Q: What surface of the target does this nanobody cover?

A: The target is the putative p22 protein from Trypanosoma. The covered patch spans helices, strands and loops, and mixes charged side chains with hydrophobic ones. Every structure and outcome here reflects a prediction model's view of the interface, not a laboratory measurement.

Q: The target sequence is: MRRVVASRKAICEYRLYSQVSPQGYPVTAVTPQQIRRVPFYRHRKLYDLTTRELSEEAIRDFLPPKPAVPAGWSMEHKIGSCRFDLTKTMGADDSAREDLHVVALMEPKKYEQTYRMDNGERNGEEYLVFNLFIKKHQHSGGVEFGLTSIDMELVMDSLVVHSTDREMDYSIGALGPGKTTSVGTSFGQKLNIECRRCRDYRYRGPMLNELDDDLTDEILDYLDERGVNNGFAEYMMAQAHFLEQEEYLNWLRLLKQFAT

The starting nanobody, our first working design, is: EVQLVESGGGVVQPGGSLRLSCAASGFRFRSYSMYWYRQAAGIERELIASIRPSGRTSYVDSVKGRFTISRDNSENTMYLQMNSLRAEDTGLYYCTASRTGIRGGPGGEFDYWGQGTLVTVSS

Co-folded model of the target and the binder:
Amino acid sequence: MRRVVASRKAICEYRLYSQVSPQGYPVTAVTPQQIRRVPFYRHRKLYDLTTRELSEEAIRDFLPPKPAVPAGWSMEHKIGSCRFDLTKTMGADDSAREDLHVVALMEPKKYEQTYRMDNGERNGEEYLVFNLFIKKHQHSGGVEFGLTSIDMELVMDSLVVHSTDREMDYSIGALGPGKTTSVGTSFGQKLNIECRRCRDYRYRGPMLNELDDDLTDEILDYLDERGVNNGFAEYMMAQAHFLEQEEYLNWLRLLKQFAT
Amino acid sequence: EVQLVESGGGVVQPGGSLRLSCAASGFRFRSYSMYWYRQAAGIERELIASIRPSGRTSYVDSVKGRFTISRDNSENTMYLQMNSLRAEDTGLYYCTASRTGIRGGPGGEFDYWGQGTLVTVSS
């Protein structure tokens, strides 16, 4: 039906032509003027261009492939949102149980020069920033990692320790796009702003590159033991590319509908 | 204490081969990208090869197909296999390291450098 919506309008025009003369144009049925006098769309050129783009994307040879979600993780994404989430529960029993929650926005950014990447690395590499929240059942609050996927590697940007579950929930909520939704929801906009302010004014931990290497190495090993490593970073980028393509198609469909 | 010790340099005829080593100590080798630089007389140091913790490699065009960078994380050692050597490959070869996986490492400067090993290609 995708091509059929645009093809349905084209099919109507085509059916009129299929009653055509021996030269391929109907001599008995409907004139081209009658076809043009049935305007189904306020913005015909916009409708036709968006229809063409949808058709071209459907046959594109190098679409982003859908990656397999890493073992033990569940991935959730709601159409129309720029956010996707991964969750995993670990631990053999309740006393060792850990709940992992990843929040990401699907649009990768272009790499600008950074100190780490100036060592002959190419400018313009894509990167994806995401946050990992870990709660342990025996603890109030938890930890929040700022993480980056770049060039198939995981980079730990920051480590924040939250002393309460409320602080954790506020930080997760501040990353969520649903509370900064459409015009006219002033309460939702205010709440999201307050969540971001709380997040922005918190002590976000030390500069990690200034910590003892044994400490940062142990933290990186802690992440690796939970499957949060270079392979996970590669998956996150692939997942973001796949979802951004899905949202682009949805955006085209919505723009096409608007043109009616 | 951090140390990088290059070895394997020497005199070789054109078309010959050498294998350089960079032995590292005092840091978690597997968390570092490793690099080979060379410096010919009167010329600035140039990056010639790099290898990331993942094993992903990069080379300058002048050495592609002739040089191979590798690493052995269990031995804390990086290598440079140099084949089909030419006179313009003569120079002092340095290894260096840069921390990965952590935001905020020094931009444009490496954390640690070795003393270098001399490679001379002469007929």
């Amino acid at each position: 039906m995708r091509r059929v919506v645009a093809s349905r309008k084209a099919i109507c025009e085509y059916r009129l032509y299929s009653q055509v003369s021996p030269q391929g144009y109907p001599v008995t049925a409907v004139t081209p003027q009658q076809i043009r006098r049935v305007p189904f769309y306020r913005h015909r050129k916009l409708y036709d261009l968006t229809t063409r783009e949808l058709s071209e994307e459907a046959i594109r040879d190098f679409l982003p492939p859908k990656p397999a979600v890493p073992a033990g993780w569940s991935m959730e994404h709601k159409i129309g949102s720029c956010r996707f989430d991964l969750t995993k529960t670990m631990g053999a029993d309740d006393s060792a149980r850990e709940d992992l929650h990843v929040v990401a926005l699907m649009e990768p950014k272009k790499y600008e020069q950074t100190y780490r990447m100036d060592n002959g690395e190419r400018n313009g590499e894509e990167y994806l920033v995401f946050n990992l929240f870990i709660k342990k059942h025996q603890h109030s609050g938890g930890v929040e990692f700022g993480l980056t996927s770049i060039d198939m590697e995981l980079v730990m940007d920051s480590l924040v320790v939250h002393s309460t579950d409320r602080e954790m929930d506020y930080s997760i909520g501040a990353l969520g796009p649903g509370k900064t939704t459409s015009v006219g929801t002033s309460f939702g906009q205010k709440l999201n702003i307050e969540c971001r302010r709380c997040r922005d004014y918190r002590y976000r931990g030390p500069m990690l590159n200034e910590l003892d290497d044994d400490l940062t190495d142990e933290i990186l090993d802690y992440l690796d033991e939970r499957g949060v490593n270079n392979g996970f970073a590669e998956y996150m980028m692939a997942q973001a590319h796949f979802l951004e393509q899905e949202e682009y198609l949805n955006w085209l469909r919505l723009l096409k509908q608007f043109a009616t | 204490e951090v140390q990088l010790v290059e070895s394997g340099g020497g005199v070789v005829q054109p078309g010959g081969s050498l294998r350089l080593s960079c032995a590292a100590s005092g840091f978690r080798f597997r968390s570092y990208s490793m690099y080979w630089y060379r410096q010919a007389a009167g010329i600035e140091r140039e990056l010639i090869a790099s290898i990331r913790p993942s094993g992903r490699t990069s080379y300058v065009d002048s050495v592609k197909g002739r040089f191979t960078i590798s690493r052995d994380n269990s031995e804390n050692t990086m290598y440079l296999q140099m084949n089909s050597l030419r006179a313009e490959d003569t120079g002092l070869y340095y290894c260096t390291a840069s921390r990965t996986g952590i935001r905020g490492g020094p931009g444009g400067e490496f954390d640690y450098w070795g003393q270098g090993t001399l490679v001379t290609v002469s007929s």

Numbering runs sequentially along each chain, with no antibody scheme. Where does the binder edit T to K at position 100 stand in predicted binding?

A: Behind the working design. A small polar residue in CDR3, the third binding loop, becomes long and positive. Neither version has a reliable pose, so contacts cannot explain the drop.

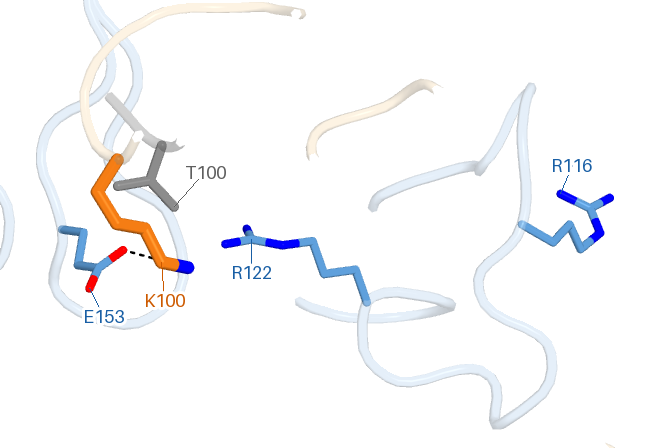
T to K at position 100, with the old side chain gray, the new one orange, and target R116, R122 and E153 blue. The close-ups each come from a single predicted structure, whose polar contacts are dashed; the discussion ignores those that don't recur across predictions.

Q: Can R to H at position 52, with R to F at position 103, out-bind the working design in the model?

A: No, it is predicted to fall short. CDR2 and CDR3 each trade a positive side chain for a ring. The pose stays uncertain, and neither edit can be blamed alone.

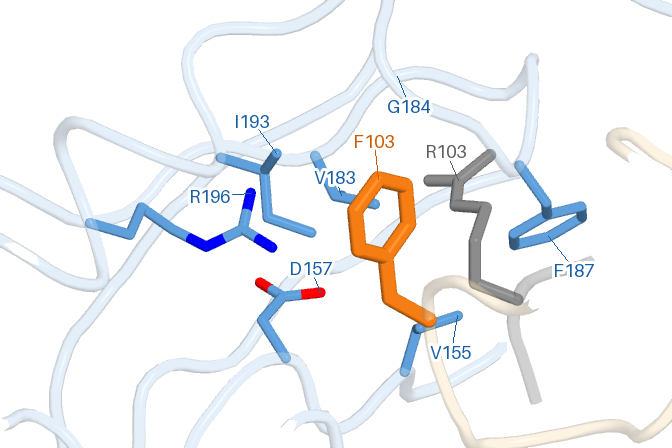
R to F at position 103, with target V155, D157 and F187.

Q: What is the verdict on G to L at position 101?

A: Unfavourable; predicted binding goes down. Leucine adds branched bulk to CDR3 and restricts its backbone, but no dependable pose shows whether either matters.

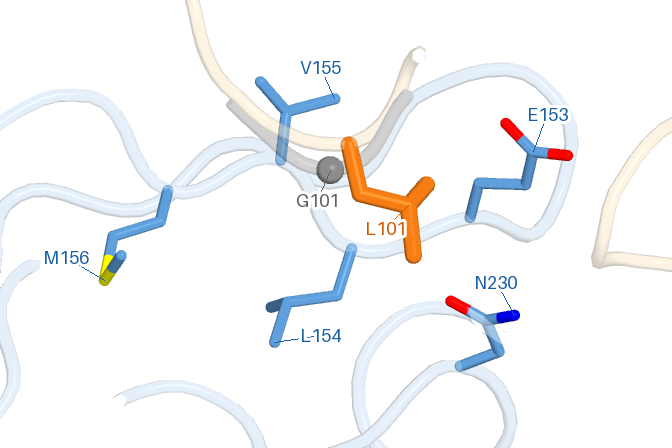
G to L at position 101, with target E153, V155 and M156.

Q: How does G to M at position 101 fare?

A: About equally in the prediction, so glycine stays. Unbranched methionine may be easier to accommodate than leucine, though the binder's placement remains unsettled.

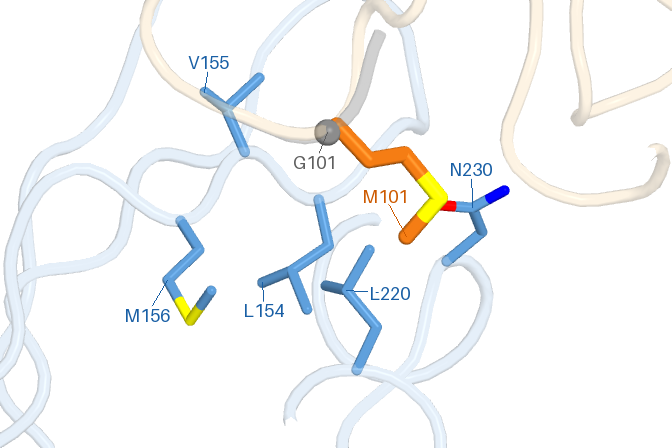
G to M at position 101, with target M156, L220 and N230.

Q: Where does P to K at position 53 stand?

A: Behind the working design, as modelled. Proline's rigid ring may help shape CDR2 in a way flexible lysine cannot, but there are no trustworthy contacts to check.

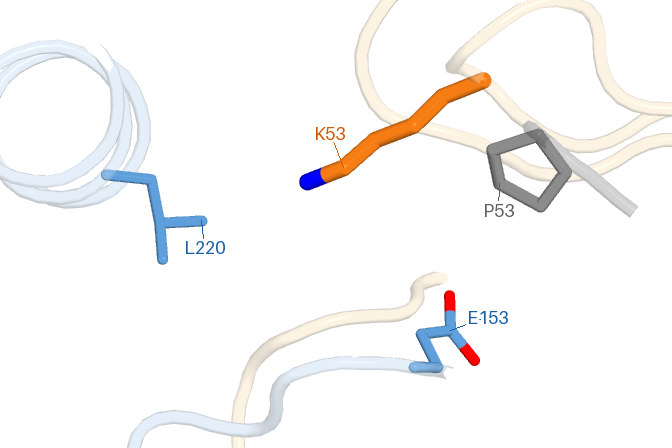
P to K at position 53, with target E153 and L220.

Q: Is R to G at position 99 expected to out-bind the working design?

A: No, it is expected to fall short. CDR3 loses a long positive side chain and gains flexibility. With the pose unresolved, either could be the cost.

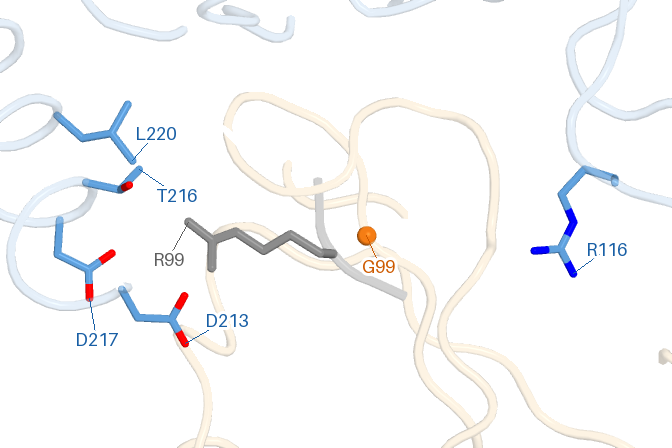
R to G at position 99, with target D213, T216 and D217.

Q: What verdict does Y to E at position 32 get?

A: Neutral; computed binding is flat, and tyrosine stays. This round swaps an aromatic ring in CDR1 for an acid, and neither version settles convincingly on the target.

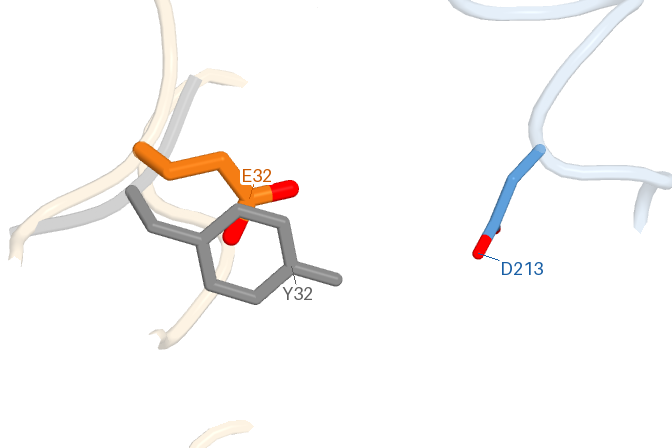
Y to E at position 32, with target D213.

Q: How does Y to K at position 32 fare?

A: Worse, by prediction. Since glutamate is tolerated, losing the ring seems an insufficient explanation. Lysine's charge or length may matter, but no firm pose supports that.

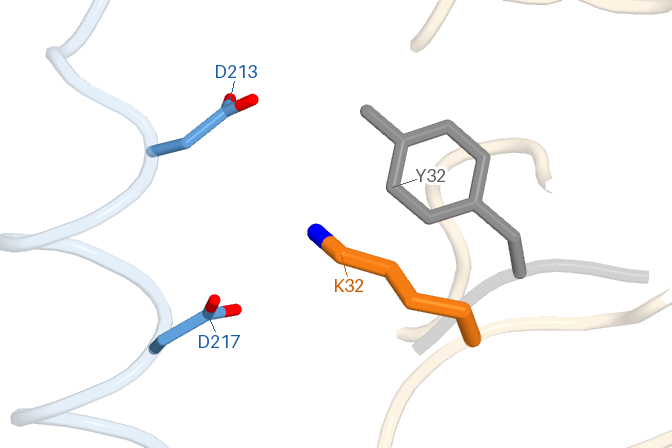
Y to K at position 32, with target D213 and D217.

Q: Where does R to Y at position 99 rank?

A: Behind the working design in predicted binding, again without a reliable placement. Tyrosine offers bulk and a hydrogen-bonding group, which suggests these alone cannot replace arginine.

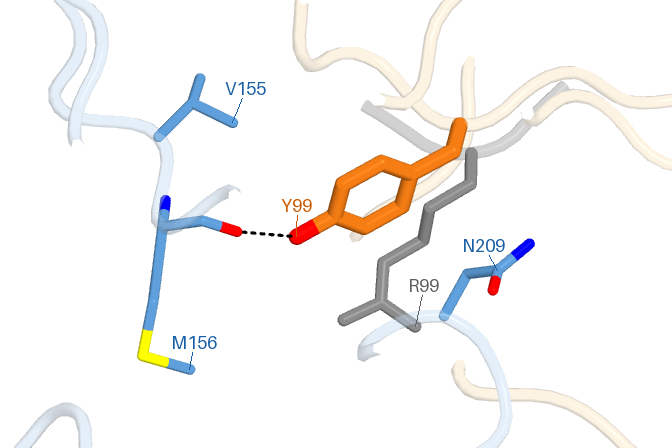
R to Y at position 99, the old binder laid onto the new pose, with target V155, M156 and N209.

Q: Can R to D at position 99, with E to K at position 109, beat the working design?

A: No, the model has it falling short. These opposite charge reversals preserve CDR3's net charge, so where the charges sit may matter. The pose is uncertain, and their effects cannot be separated.

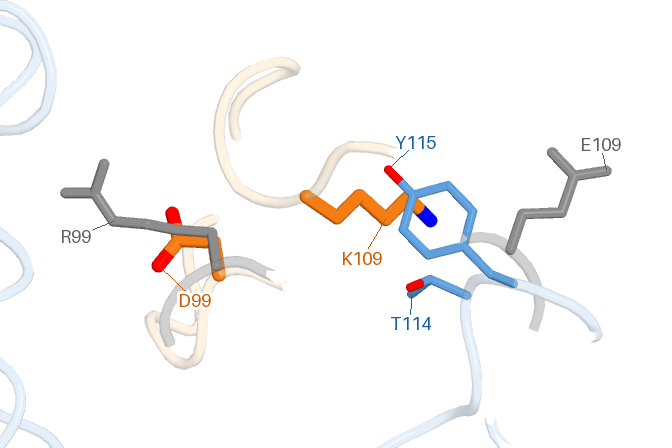
R to D at position 99 and E to K at position 109, the old binder laid onto the new pose, with target T114 and Y115.

Q: What is the verdict on R to W at position 103?

A: Unfavourable; modelled binding goes down. A broad aromatic ring replaces a flexible positive group in CDR3. The charge may be missed, though this round yields no dependable contacts.

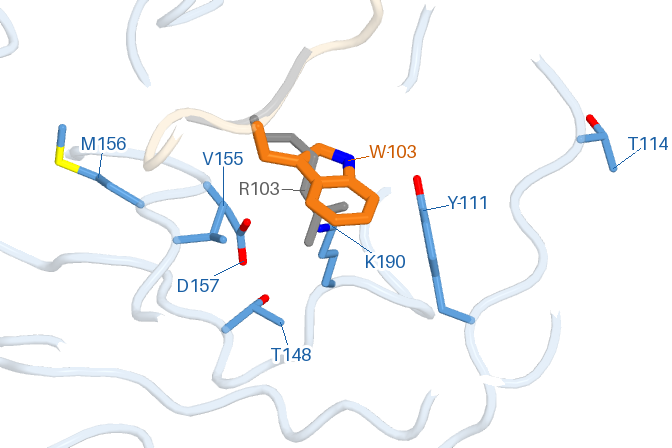
R to W at position 103, with target Y111, T148 and D157.

Q: How does R to E at position 99 fare?

A: Worse in the prediction, with the pose still unclear. Glycine, tyrosine and glutamate all trail arginine, suggesting that its positive charge and reach are useful here.

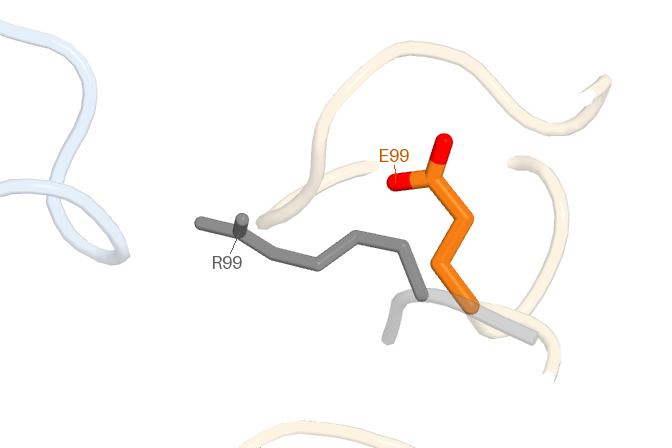
R to E at position 99, the old binder laid onto the new pose, with no target residue close enough to draw.

Q: Where does R to Y at position 28 stand?

A: Behind, as computed, so the starting sequence remains the working design. CDR1 loses a positive charge that might suit the target's acids, but the placement is too uncertain to say.

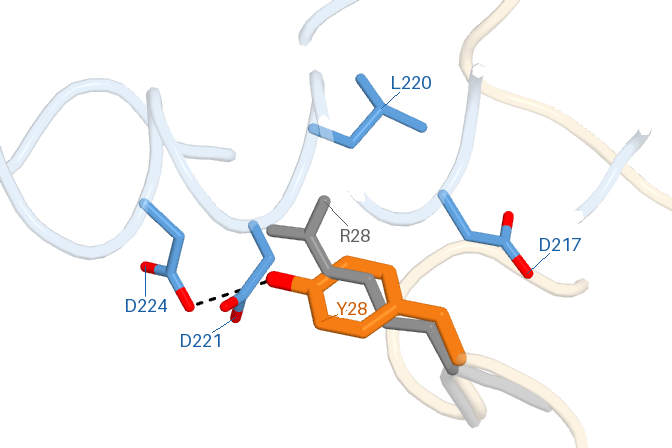
R to Y at position 28, the old binder laid onto the new pose, with target D217, D221 and D224.

Q: Can T to A at position 100 out-bind the working design in the model?

A: Yes, by a large predicted margin, and the edit is carried forward. The previously unplaced binder now takes a confident pose, yet its A100 only grazes target L220, so direct contact hardly explains the gain. Alanine is smaller than both threonine and lysine, and may let CDR3 settle into a shape that fits.

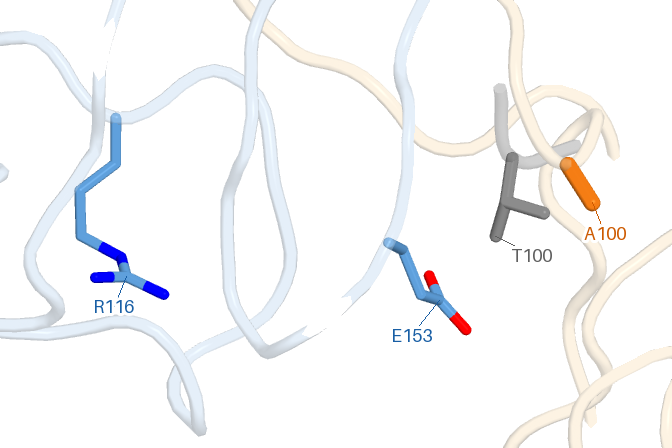
T to A at position 100, with target R116 and E153.

Q: What verdict goes to R to M at position 56, with G to W at position 101?

A: Unfavourable; predicted binding goes down, and neither is kept. In CDR2, R56 forms salt bridges with target D151 and E153 and a hydrogen bond to the D151 backbone; uncharged methionine holds no lasting contact. Binder W101 retains glycine's backbone hydrogen bond with target M156 and adds packing against L220, while binder R28 comes to rest against target D217. The lost polar contacts may outweigh the added packing, but neither edit is tested alone.

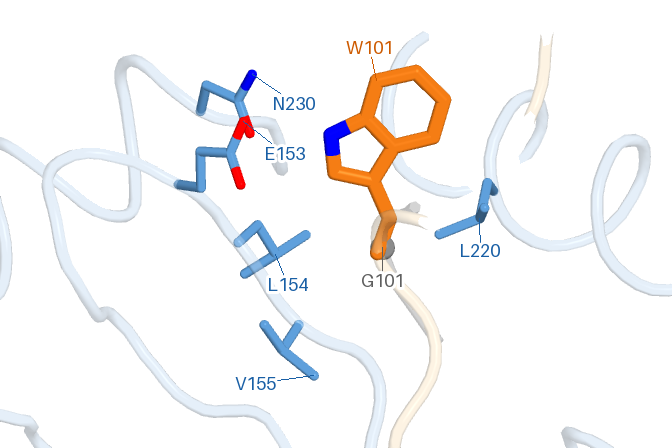
G to W at position 101, with target E153, V155 and L220.

Q: How does R to K at position 28, with S to D at position 54, fare?

A: Better in the prediction, and both join the working design. In CDR1, lysine does what arginine does, lying against target D213 and forming salt bridges with D214 and D217. In CDR2, serine has no stable partner, whereas aspartate hydrogen-bonds to target N230.

Other contacts shift too. Binder R52 exchanges salt bridges with target E121 and D151 for hydrogen bonds to the backbone of D151 and M152. Binder R56 loses its bridge to target E153, and binder R99 gains packing against target D213. The new bond to N230 may help, but the credit belongs to the pair.

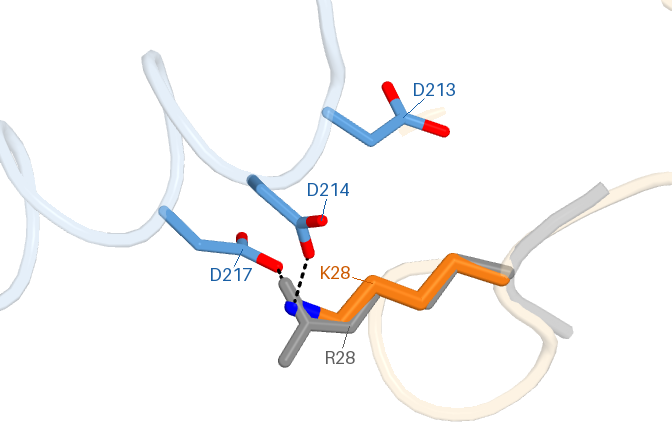
R to K at position 28, with target D213, D214 and D217.

Q: Where does G to P at position 104 stand?

A: Ahead of the working design in predicted binding, so it is kept. Glycine and proline alike only brush target N209, and binder E109 loses a salt bridge with target R116, so contacts do not explain the gain. Proline may stiffen CDR3 in a suitable shape.

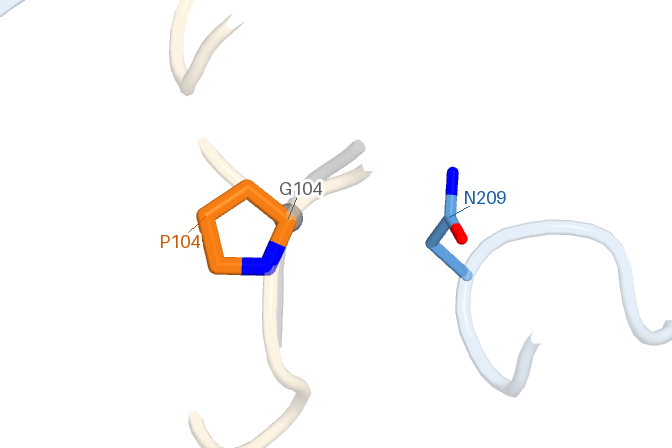
G to P at position 104, with target N209.

Q: Which variant ranks highest overall?

A: The one carrying K28, D54, A100 and P104. It has a confidently modelled interface and is predicted to bind far better than the start.

Its sequence is: EVQLVESGGGVVQPGGSLRLSCAASGFKFRSYSMYWYRQAAGIERELIASIRPDGRTSYVDSVKGRFTISRDNSENTMYLQMNSLRAEDTGLYYCTASRAGIRPGPGGEFDYWGQGTLVTVSS

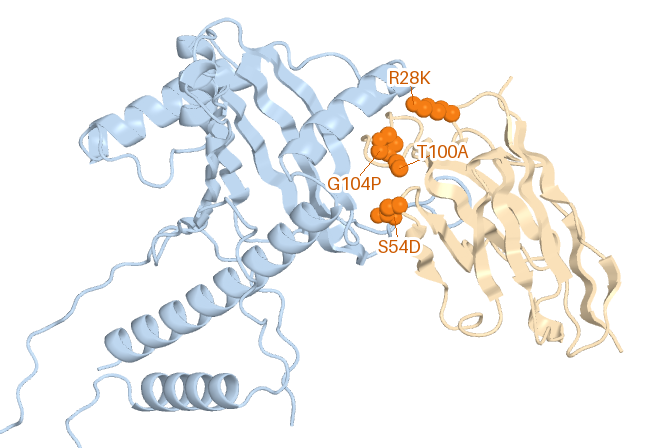
The whole final complex, with the target pale blue, the binder pale orange, and side chains that differ from the start as orange spheres.

Q: What does this target want from a binder?

A: The predictions favour positive side chains facing its acids. Binder K28 pairs with target D214 and D217, binder R99 with target D213 and D217, and binder R103 with target D157. Binder S31 and Y32 add hydrogen bonds to the acidic helix, at target D217 and D213 respectively.

They also favour a close-fitting CDR3. Its G101 and R103 bond backbone to backbone with target M156, while its hydrophobic I102 nestles among target M156, L208, N209, T216 and L220. Small alanine at binder position 100 and rigid proline at 104 probably support that fit.

In CDR2, the favoured design uses polar R52 and D54 for hydrogen bonds, with R56 lying against target M152. Elsewhere, acidic binder E109 pairs with target R122, and the rings of binder P106, F110 and framework W113 meet target M207, N119 and D118 respectively.

The predictions discourage threonine or lysine at binder position 100, and methionine at 56 combined with tryptophan at 101. From rounds without a reliable pose, they also weigh against replacing R99, and against tyrosine at 28, lysine at 32 or 53, leucine at 101 and tryptophan at 103.